The target is a bacterial DsrE family protein.

Target sequence: MSKIAIILHAEPGTHDSLGRALHALLYSKELNEEGHEVKLIFDGGGTKWIEEFSKEHKMTPLYQTLKSAGIISGVCDHCVTAFGVEKDLVRKEGLPLVSEYNGHPSIAKLVSSGFQIITL

Starting minibinder sequence: GNGGPISAEDMEEVMMYLVLLRMLVQDYDDPEEVEKYIRILIKNAEDPDLREFLEELIEIARENPDDPAAMKREMRRRMREFRRRMRRRAQ

This is the structural model for those sequences.
Amino acid sequence: MSKIAIILHAEPGTHDSLGRALHALLYSKELNEEGHEVKLIFDGGGTKWIEEFSKEHKMTPLYQTLKSAGIISGVCDHCVTAFGVEKDLVRKEGLPLVSEYNGHPSIAKLVSSGFQIITL
Amino acid sequence: GNGGPISAEDMEEVMMYLVLLRMLVQDYDDPEEVEKYIRILIKNAEDPDLREFLEELIEIARENPDDPAAMKREMRRRMREFRRRMRRRAQ
Repeated sequence: MSKIAIILHAEPGTHDSLGRALHALLYSKELNEEGHEVKLIFDGGGTKWIEEFSKEHKMTPLYQTLKSAGIISGVCDHCVTAFGVEKDLVRKEGLPLVSEYNGHPSIAKLVSSGFQIITL
Repeated sequence: GNGGPISAEDMEEVMMYLVLLRMLVQDYDDPEEVEKYIRILIKNAEDPDLREFLEELIEIARENPDDPAAMKREMRRRMREFRRRMRRRAQ
């Protein structure tokens, strides 16, 4: 068993960023199925994916699978504001707003906890 | 692609939908829930053949309300057939 953090930074709106979001979800799913501890985190412009997935997006079913599995561990508190994402929307989605280091998820806590980190 | 009826970009979109459908069929047993999620996919789909195919999958879910295994088997078969059809469009 390994500890893997997957941090999605890529903002919606391009073909490339759609692919990055898809792989963030697919990597999370595969690693979880293999028995690894997975933390999927939405950070930076990636926080806007919560808006997209809360609507009827084509990846919403996959997102719901991962949310139900309990592996979406954080949405950056500062970045939702910076990118115009409503905090009430994130709360309504049942996802934790994380403010561990100056309003952001703490990369140092992940490293110190033994997480390997994949950023997209 | 060159000279085909479907662009490379549109084909990539269709292939992404097939990945999403494979995960959906793998992860969900309830035909009513599967139908709900396929309707979300239809709202996002632009290619007419893809939209028609997604409607066919909804009918498969409705035809198998108490038999998830039959639903999944038939949907997987139809996904393989649809993939072949789309590859021919790209030639």

Every structure and every change in binding described here comes from computation, not from measurement.

The first round makes p.Leu20Tyr in the binder's first helix, where the leucine rests against the target's Lys58 and Met59. The predicted effect is neutral, so the starting sequence remains the best design so far. Tyrosine keeps both contacts and also reaches the target's Leu22. There seems to be room for a larger side chain here, but no reward for it.

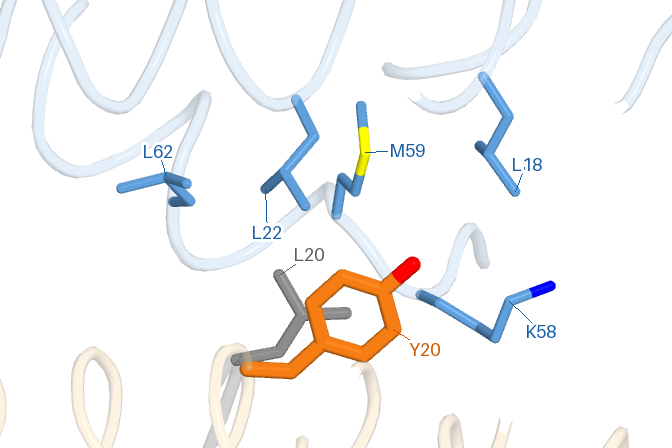
The binder's p.Leu20Tyr, with the old side chain in gray, the new one in orange, and target residues including Leu22, Lys58 and Met59 in blue. Each close-up shows one of several predicted models, with close polar atoms joined by dashes; a bond that most other predictions lack is treated as absent in the text.

Round two moves to the second helix with p.Tyr37Leu, replacing a ring that lies against the target's Pro61 and Gln64. This has a negative predicted effect, and the tyrosine stays. Leucine still meets Pro61 but no longer reaches Gln64. Aromatic rings often stack well on proline, and a smaller, branched side chain probably covers that surface less fully.

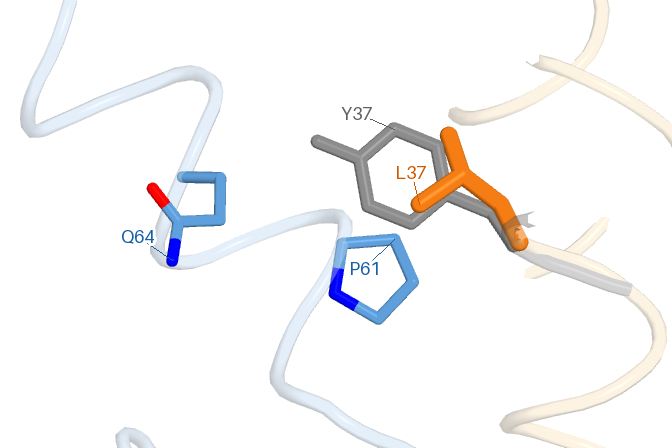
The binder's p.Tyr37Leu beside the target's Pro61 and Gln64.

In round three, p.Glu12Asn replaces a first-helix glutamate that forms a hydrogen bond with the target's His15. Predicted binding is essentially unchanged, and the mutation is not kept. The shorter asparagine makes no lasting contact with the target, which suggests that the bond to His15 contributes little.

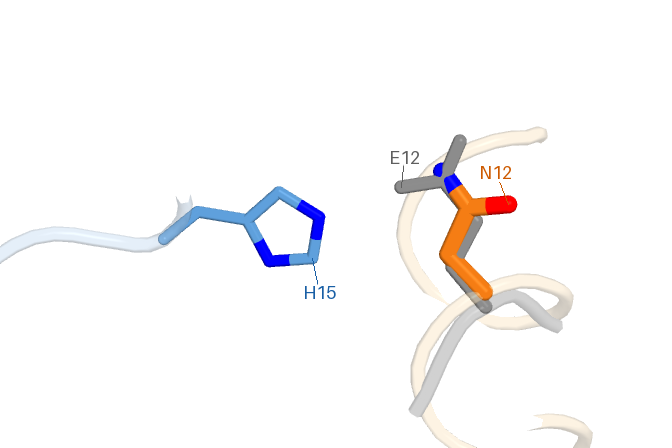
The binder's p.Glu12Asn with the target's His15.

Round four tries p.Leu41Glu in the second helix, where the leucine leans on the target's Lys58. The predicted effect is negative, so the mutation is dropped. Glutamate forms a salt bridge with Lys58 and some packing appears elsewhere, but the binder's Tyr28 and Asn44 each lose a hydrogen bond. The new charge pair may not repay the cost of pulling water away from a carboxylate.

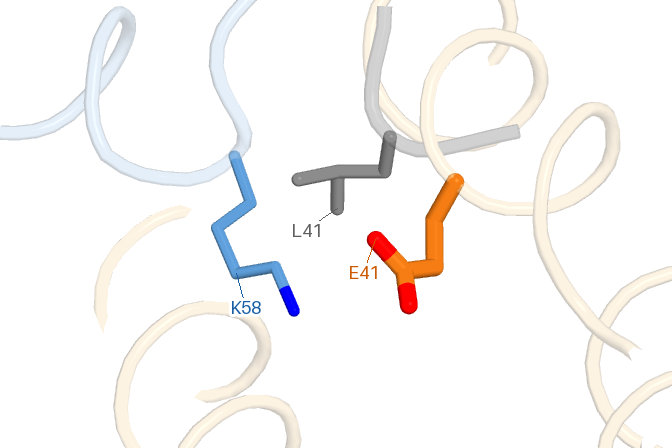
The binder's p.Leu41Glu next to the target's Lys58.

Round five brings p.Asp27Tyr to the first helix. The aspartate forms a salt bridge with the target's Lys29, touches its Thr65 and sits near the like charge of its Glu33. Here the predicted effect is strongly negative, and the aspartate stays. The variant cannot be placed reliably on the target, so its contacts are unknown. Losing the salt bridge and having to fit a bulky ring are both plausible causes.

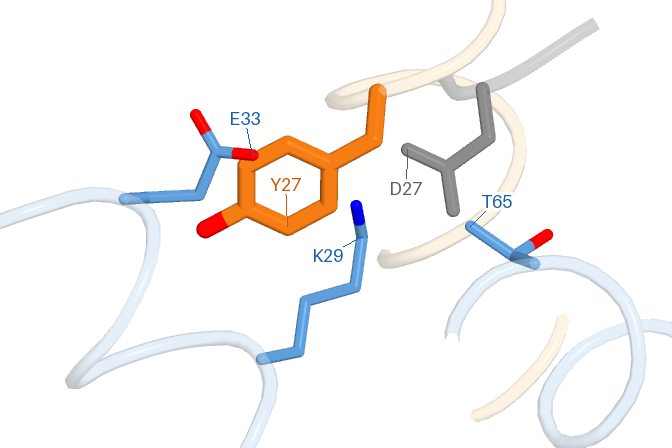
The binder's p.Asp27Tyr with the target's Lys29, Glu33 and Thr65.

In the loop between the binder's first two helices, round six makes p.Tyr28Leu. The tyrosine forms hydrogen bonds with the target's backbone at Pro61 and Thr65, and with the Thr65 side chain. The mutation has a negative predicted effect and is set aside. Leucine finds no stable partner, and the binder's Met23 loses touch with the target's Leu62. The likely problem is that leucine has neither tyrosine's reach nor its hydroxyl.

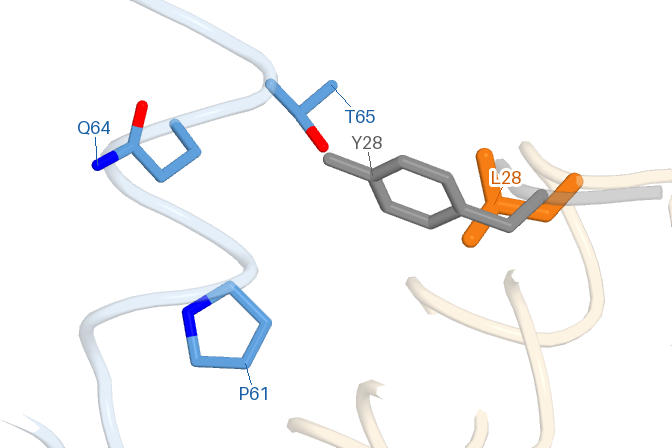
The binder's p.Tyr28Leu near the target's Pro61, Gln64 and Thr65.

Round seven, p.Leu24Asp, changes a first-helix leucine that only grazes the target's Pro61. Its predicted effect is negative, and leucine is retained. Aspartate makes equally faint contact, while the hydrogen bond from the binder's Gln26 to the target's Glu33 disappears. Aspartate is charged and a poor helix former, so it may unsettle this part of the binder.

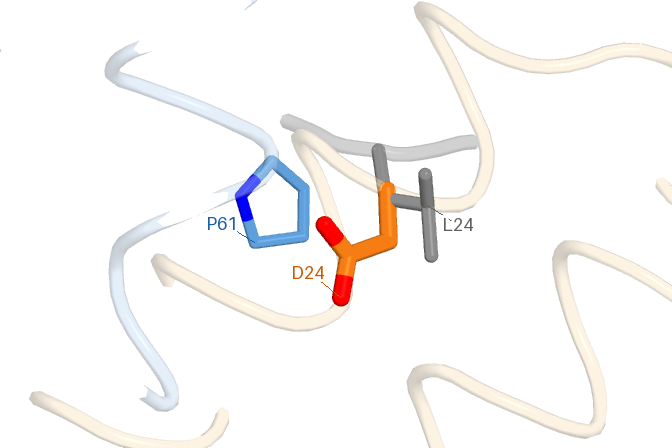
The binder's p.Leu24Asp with the target's Pro61.

Round eight introduces p.Ile40Glu in the second helix, where the isoleucine sits against the target's Glu56. A large negative predicted effect rules it out. No dependable model of the complex emerges, so there are no new contacts to read. A reasonable guess is that the added negative charge repels Glu56.

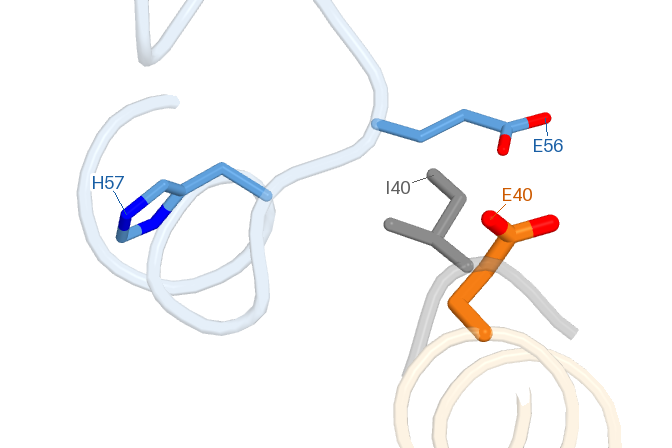
The binder's p.Ile40Glu beside the target's Glu56 and His57.

Round nine returns to the binder leucine that leans on the target's Lys58, this time with p.Leu41Met. The predicted effect is positive, and this becomes the best design so far. Methionine itself only brushes Lys58, and the binder's Asn44 loses contacts. However, the binder's Leu24 and Tyr28 now settle against the target's Pro61, and its Ile40 reaches the target's His57. A flexible, uncharged side chain may let the surrounding residues seat better.

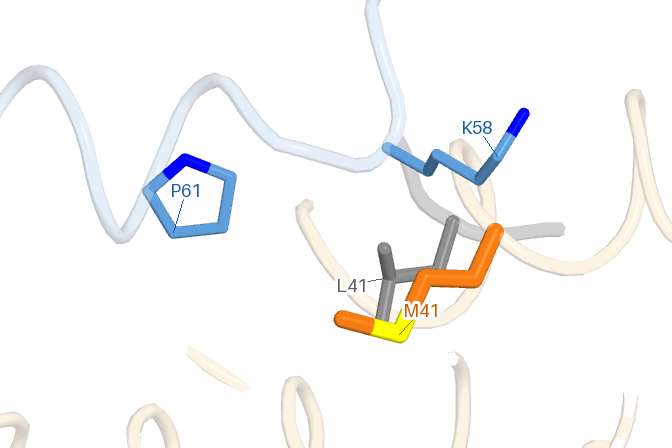
The binder's p.Leu41Met with the target's Lys58 and Pro61.

With Met41 carried forward, round ten makes p.Leu20Val, at the first-helix leucine that contacts the target's Lys58 and Met59. The predicted effect is sharply negative, and leucine stays. Valine touches the target's Met59 and Pro61 but misses Lys58, and the binder's Leu24 and Tyr28 lose their hold on Pro61. A new salt bridge from the binder's Glu13 to that lysine does not compensate. Valine is probably too short for this spot, so the interface shifts around it.

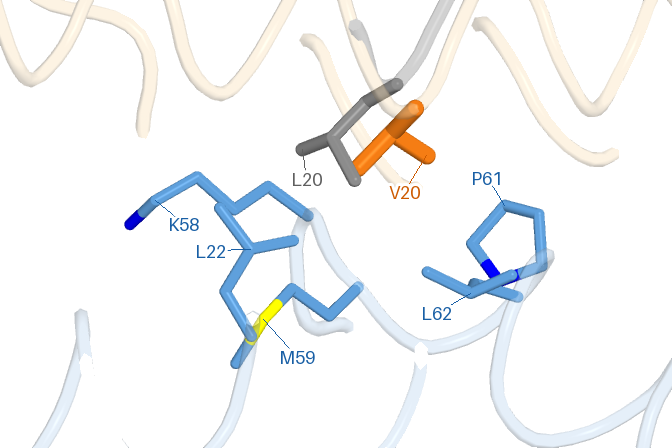
The binder's p.Leu20Val among target residues including Lys58, Met59 and Pro61.

Round eleven tests p.Tyr28Ser. At this stage the loop tyrosine lies against the target's Pro61 and forms a hydrogen bond with its backbone. The mutation is discarded, with a strongly negative predicted effect. Serine makes no persistent contact, and the binder's Met23, Gln26 and Asp27 each lose an interaction. A hydroxyl alone appears insufficient without the ring that carries it to the target.

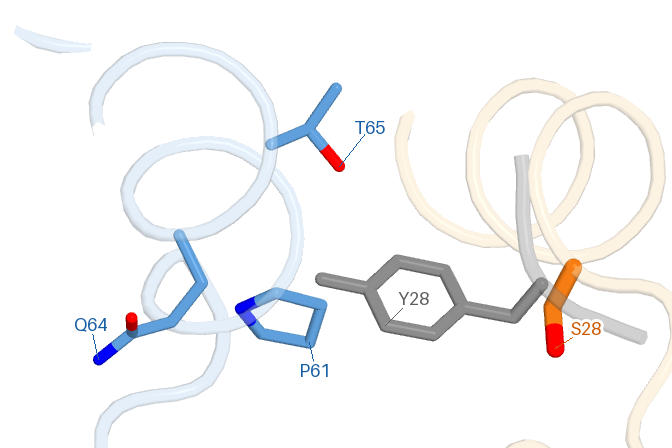
The binder's p.Tyr28Ser near the target's Pro61, Gln64 and Thr65.

In round twelve, p.Met23Gln replaces a first-helix methionine that touches the target's Lys29 and Leu62. A positive predicted effect makes this the best design so far, now carrying Gln23 and Met41. Glutamine keeps both contacts, adds one with the target's Leu26, and forms a hydrogen bond with Lys29. It seems to suit this mixed patch, offering carbon atoms to the leucines and a polar tip to the lysine.

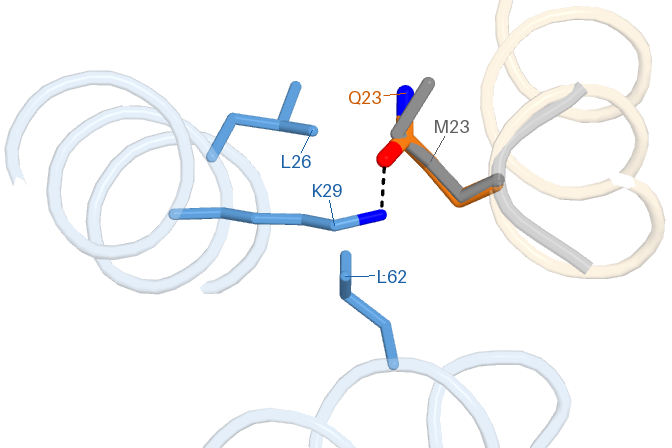
The binder's p.Met23Gln with the target's Leu26, Lys29 and Leu62.

Round thirteen makes p.Leu24Phe next door, where the leucine now rests on the target's Pro61. The effect on predicted binding is negative, so leucine remains. Phenylalanine also contacts Pro61, but the binder's Ile40 parts from the target's His57. The larger ring may nudge the second helix out of position while adding no new partner of its own.

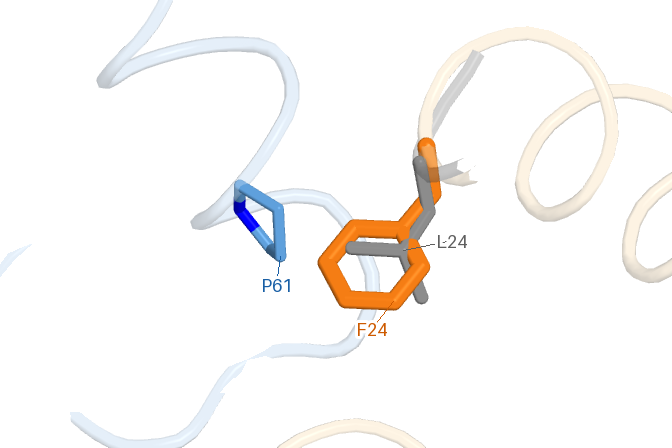
The binder's p.Leu24Phe beside the target's Pro61.

Round fourteen repeats p.Glu12Asn on the updated design, in which the glutamate both touches the target's His15 and forms a hydrogen bond with it. Once more the predicted effect is neutral, and glutamate is left in place. Asparagine again has no lasting contact, reinforcing the idea that this interaction is dispensable.

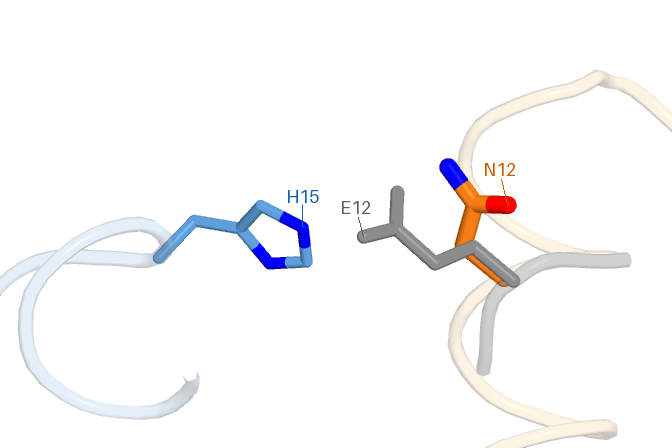
The binder's p.Glu12Asn alongside the target's His15.

Round fifteen tries p.Ile40Tyr, at the second-helix isoleucine lying against Glu56 and His57 in a target loop. The predicted effect is positive, and Tyr40 joins Gln23 and Met41 in the best design so far. Tyrosine preserves both contacts and extends to the target's Thr60. Its broad ring probably covers more surface without placing a negative charge beside Glu56.

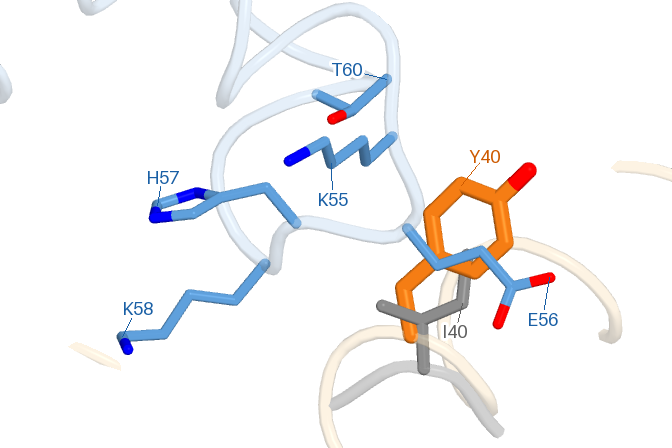
The binder's p.Ile40Tyr with target residues including Glu56, His57 and Thr60.

Round sixteen, p.Glu33Ile, concerns the binder's own Glu33, a second-helix residue with no consistent target contact. The predicted effect is negligible, and the mutation is not carried forward. Isoleucine does not engage the target either, although the binder's Tyr40 loses contact with the target's His57. This position is probably too far from the interface to matter much.

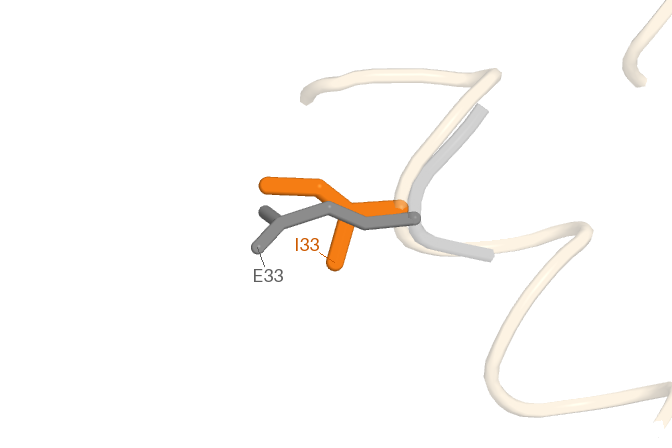
The binder's p.Glu33Ile, with no target residue near enough to be drawn.

In round seventeen, p.Tyr37Asn replaces the second-helix tyrosine that sits on the target's Pro61. The result is a large negative predicted effect, and tyrosine is kept. Asparagine still touches Pro61, while the binder's Tyr40 slips off the target's His57. These contacts alone do not explain the size of the drop. A small polar side chain may simply cover proline even less well than leucine does.

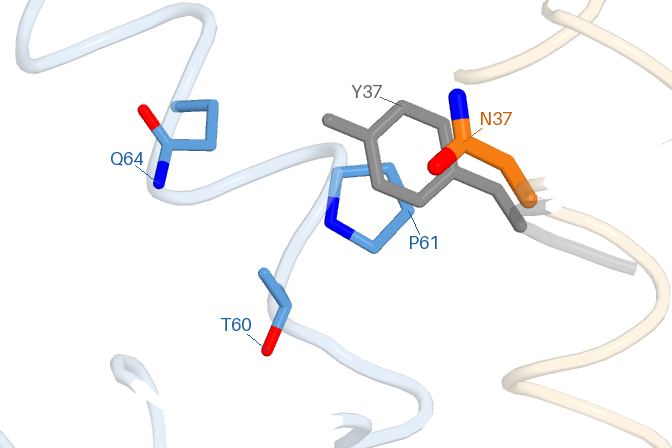
The binder's p.Tyr37Asn near the target's Thr60, Pro61 and Gln64.

Round eighteen makes p.Val19Trp in the first helix, where valine meets the target's Leu26. The predicted effect is negative, and valine stays. Tryptophan contacts the target's Leu22 instead, and the binder's Asp27 ends up near the like charge of the target's Glu33. The bulky ring probably cannot fit where valine does, and may shift the helix.

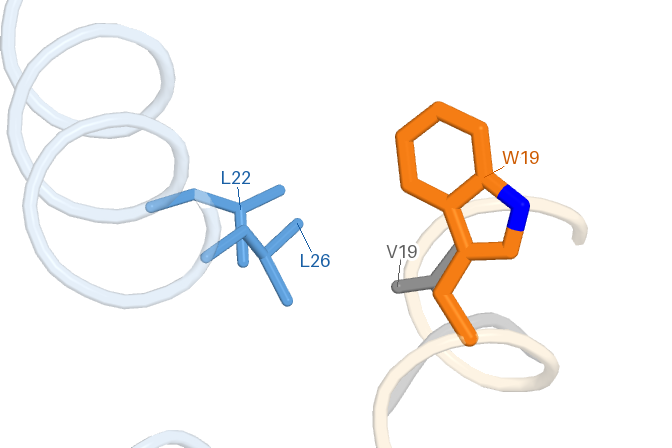
The binder's p.Val19Trp with the target's Leu22 and Leu26.

The best design overall is the one from round fifteen, p.Met23Gln/p.Ile40Tyr/p.Leu41Met. Relative to the start, the combined predicted effect is strongly positive, and the interface is modelled with confidence.

Final sequence: GNGGPISAEDMEEVMMYLVLLRQLVQDYDDPEEVEKYIRYMIKNAEDPDLREFLEELIEIARENPDDPAAMKREMRRRMREFRRRMRRRAQ

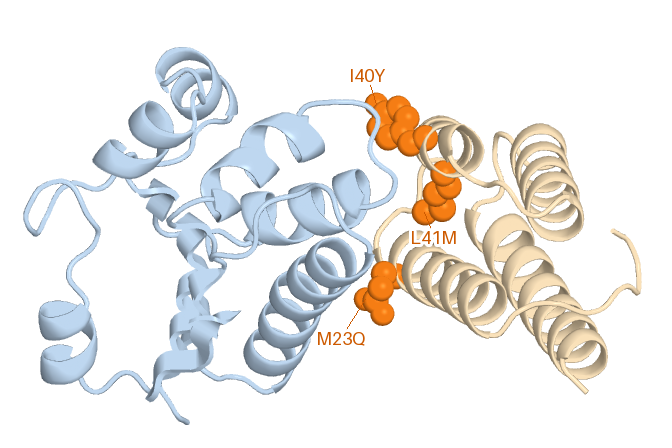
The whole final complex, with the target in pale blue, the binder in pale orange, and the side chains changed by p.Met23Gln/p.Ile40Tyr/p.Leu41Met as orange spheres.

The predictions favor a binder that covers the target's stretch from Glu56 to Thr65 with sizeable, mostly uncharged side chains. Around the target's Pro61, that means tyrosines at binder positions 28 and 37, the former also bonding to the target's backbone, and leucine at 24. Near the target's Lys58, binder position 20 needs the reach of leucine or tyrosine, and 41 does best with methionine. Tyrosine at binder position 40 spans the target's Glu56, His57 and Thr60.

Around the target's Lys29, the predictions favor polar partners: glutamine at binder position 23 for a hydrogen bond and aspartate at 27 for a salt bridge. Nearby, a compact valine at binder position 19 suits the target's Leu26. The binder's Met16, Tyr17, Gln26 and Lys43 also make contacts but are never varied, while its positions 12 and 33 are indifferent to the mutations tried.

For predicted binding, the binder changes to avoid are acidic residues at 24, 40 and 41, bulky rings at 19, 24 and 27, and smaller side chains at 20, 28 and 37.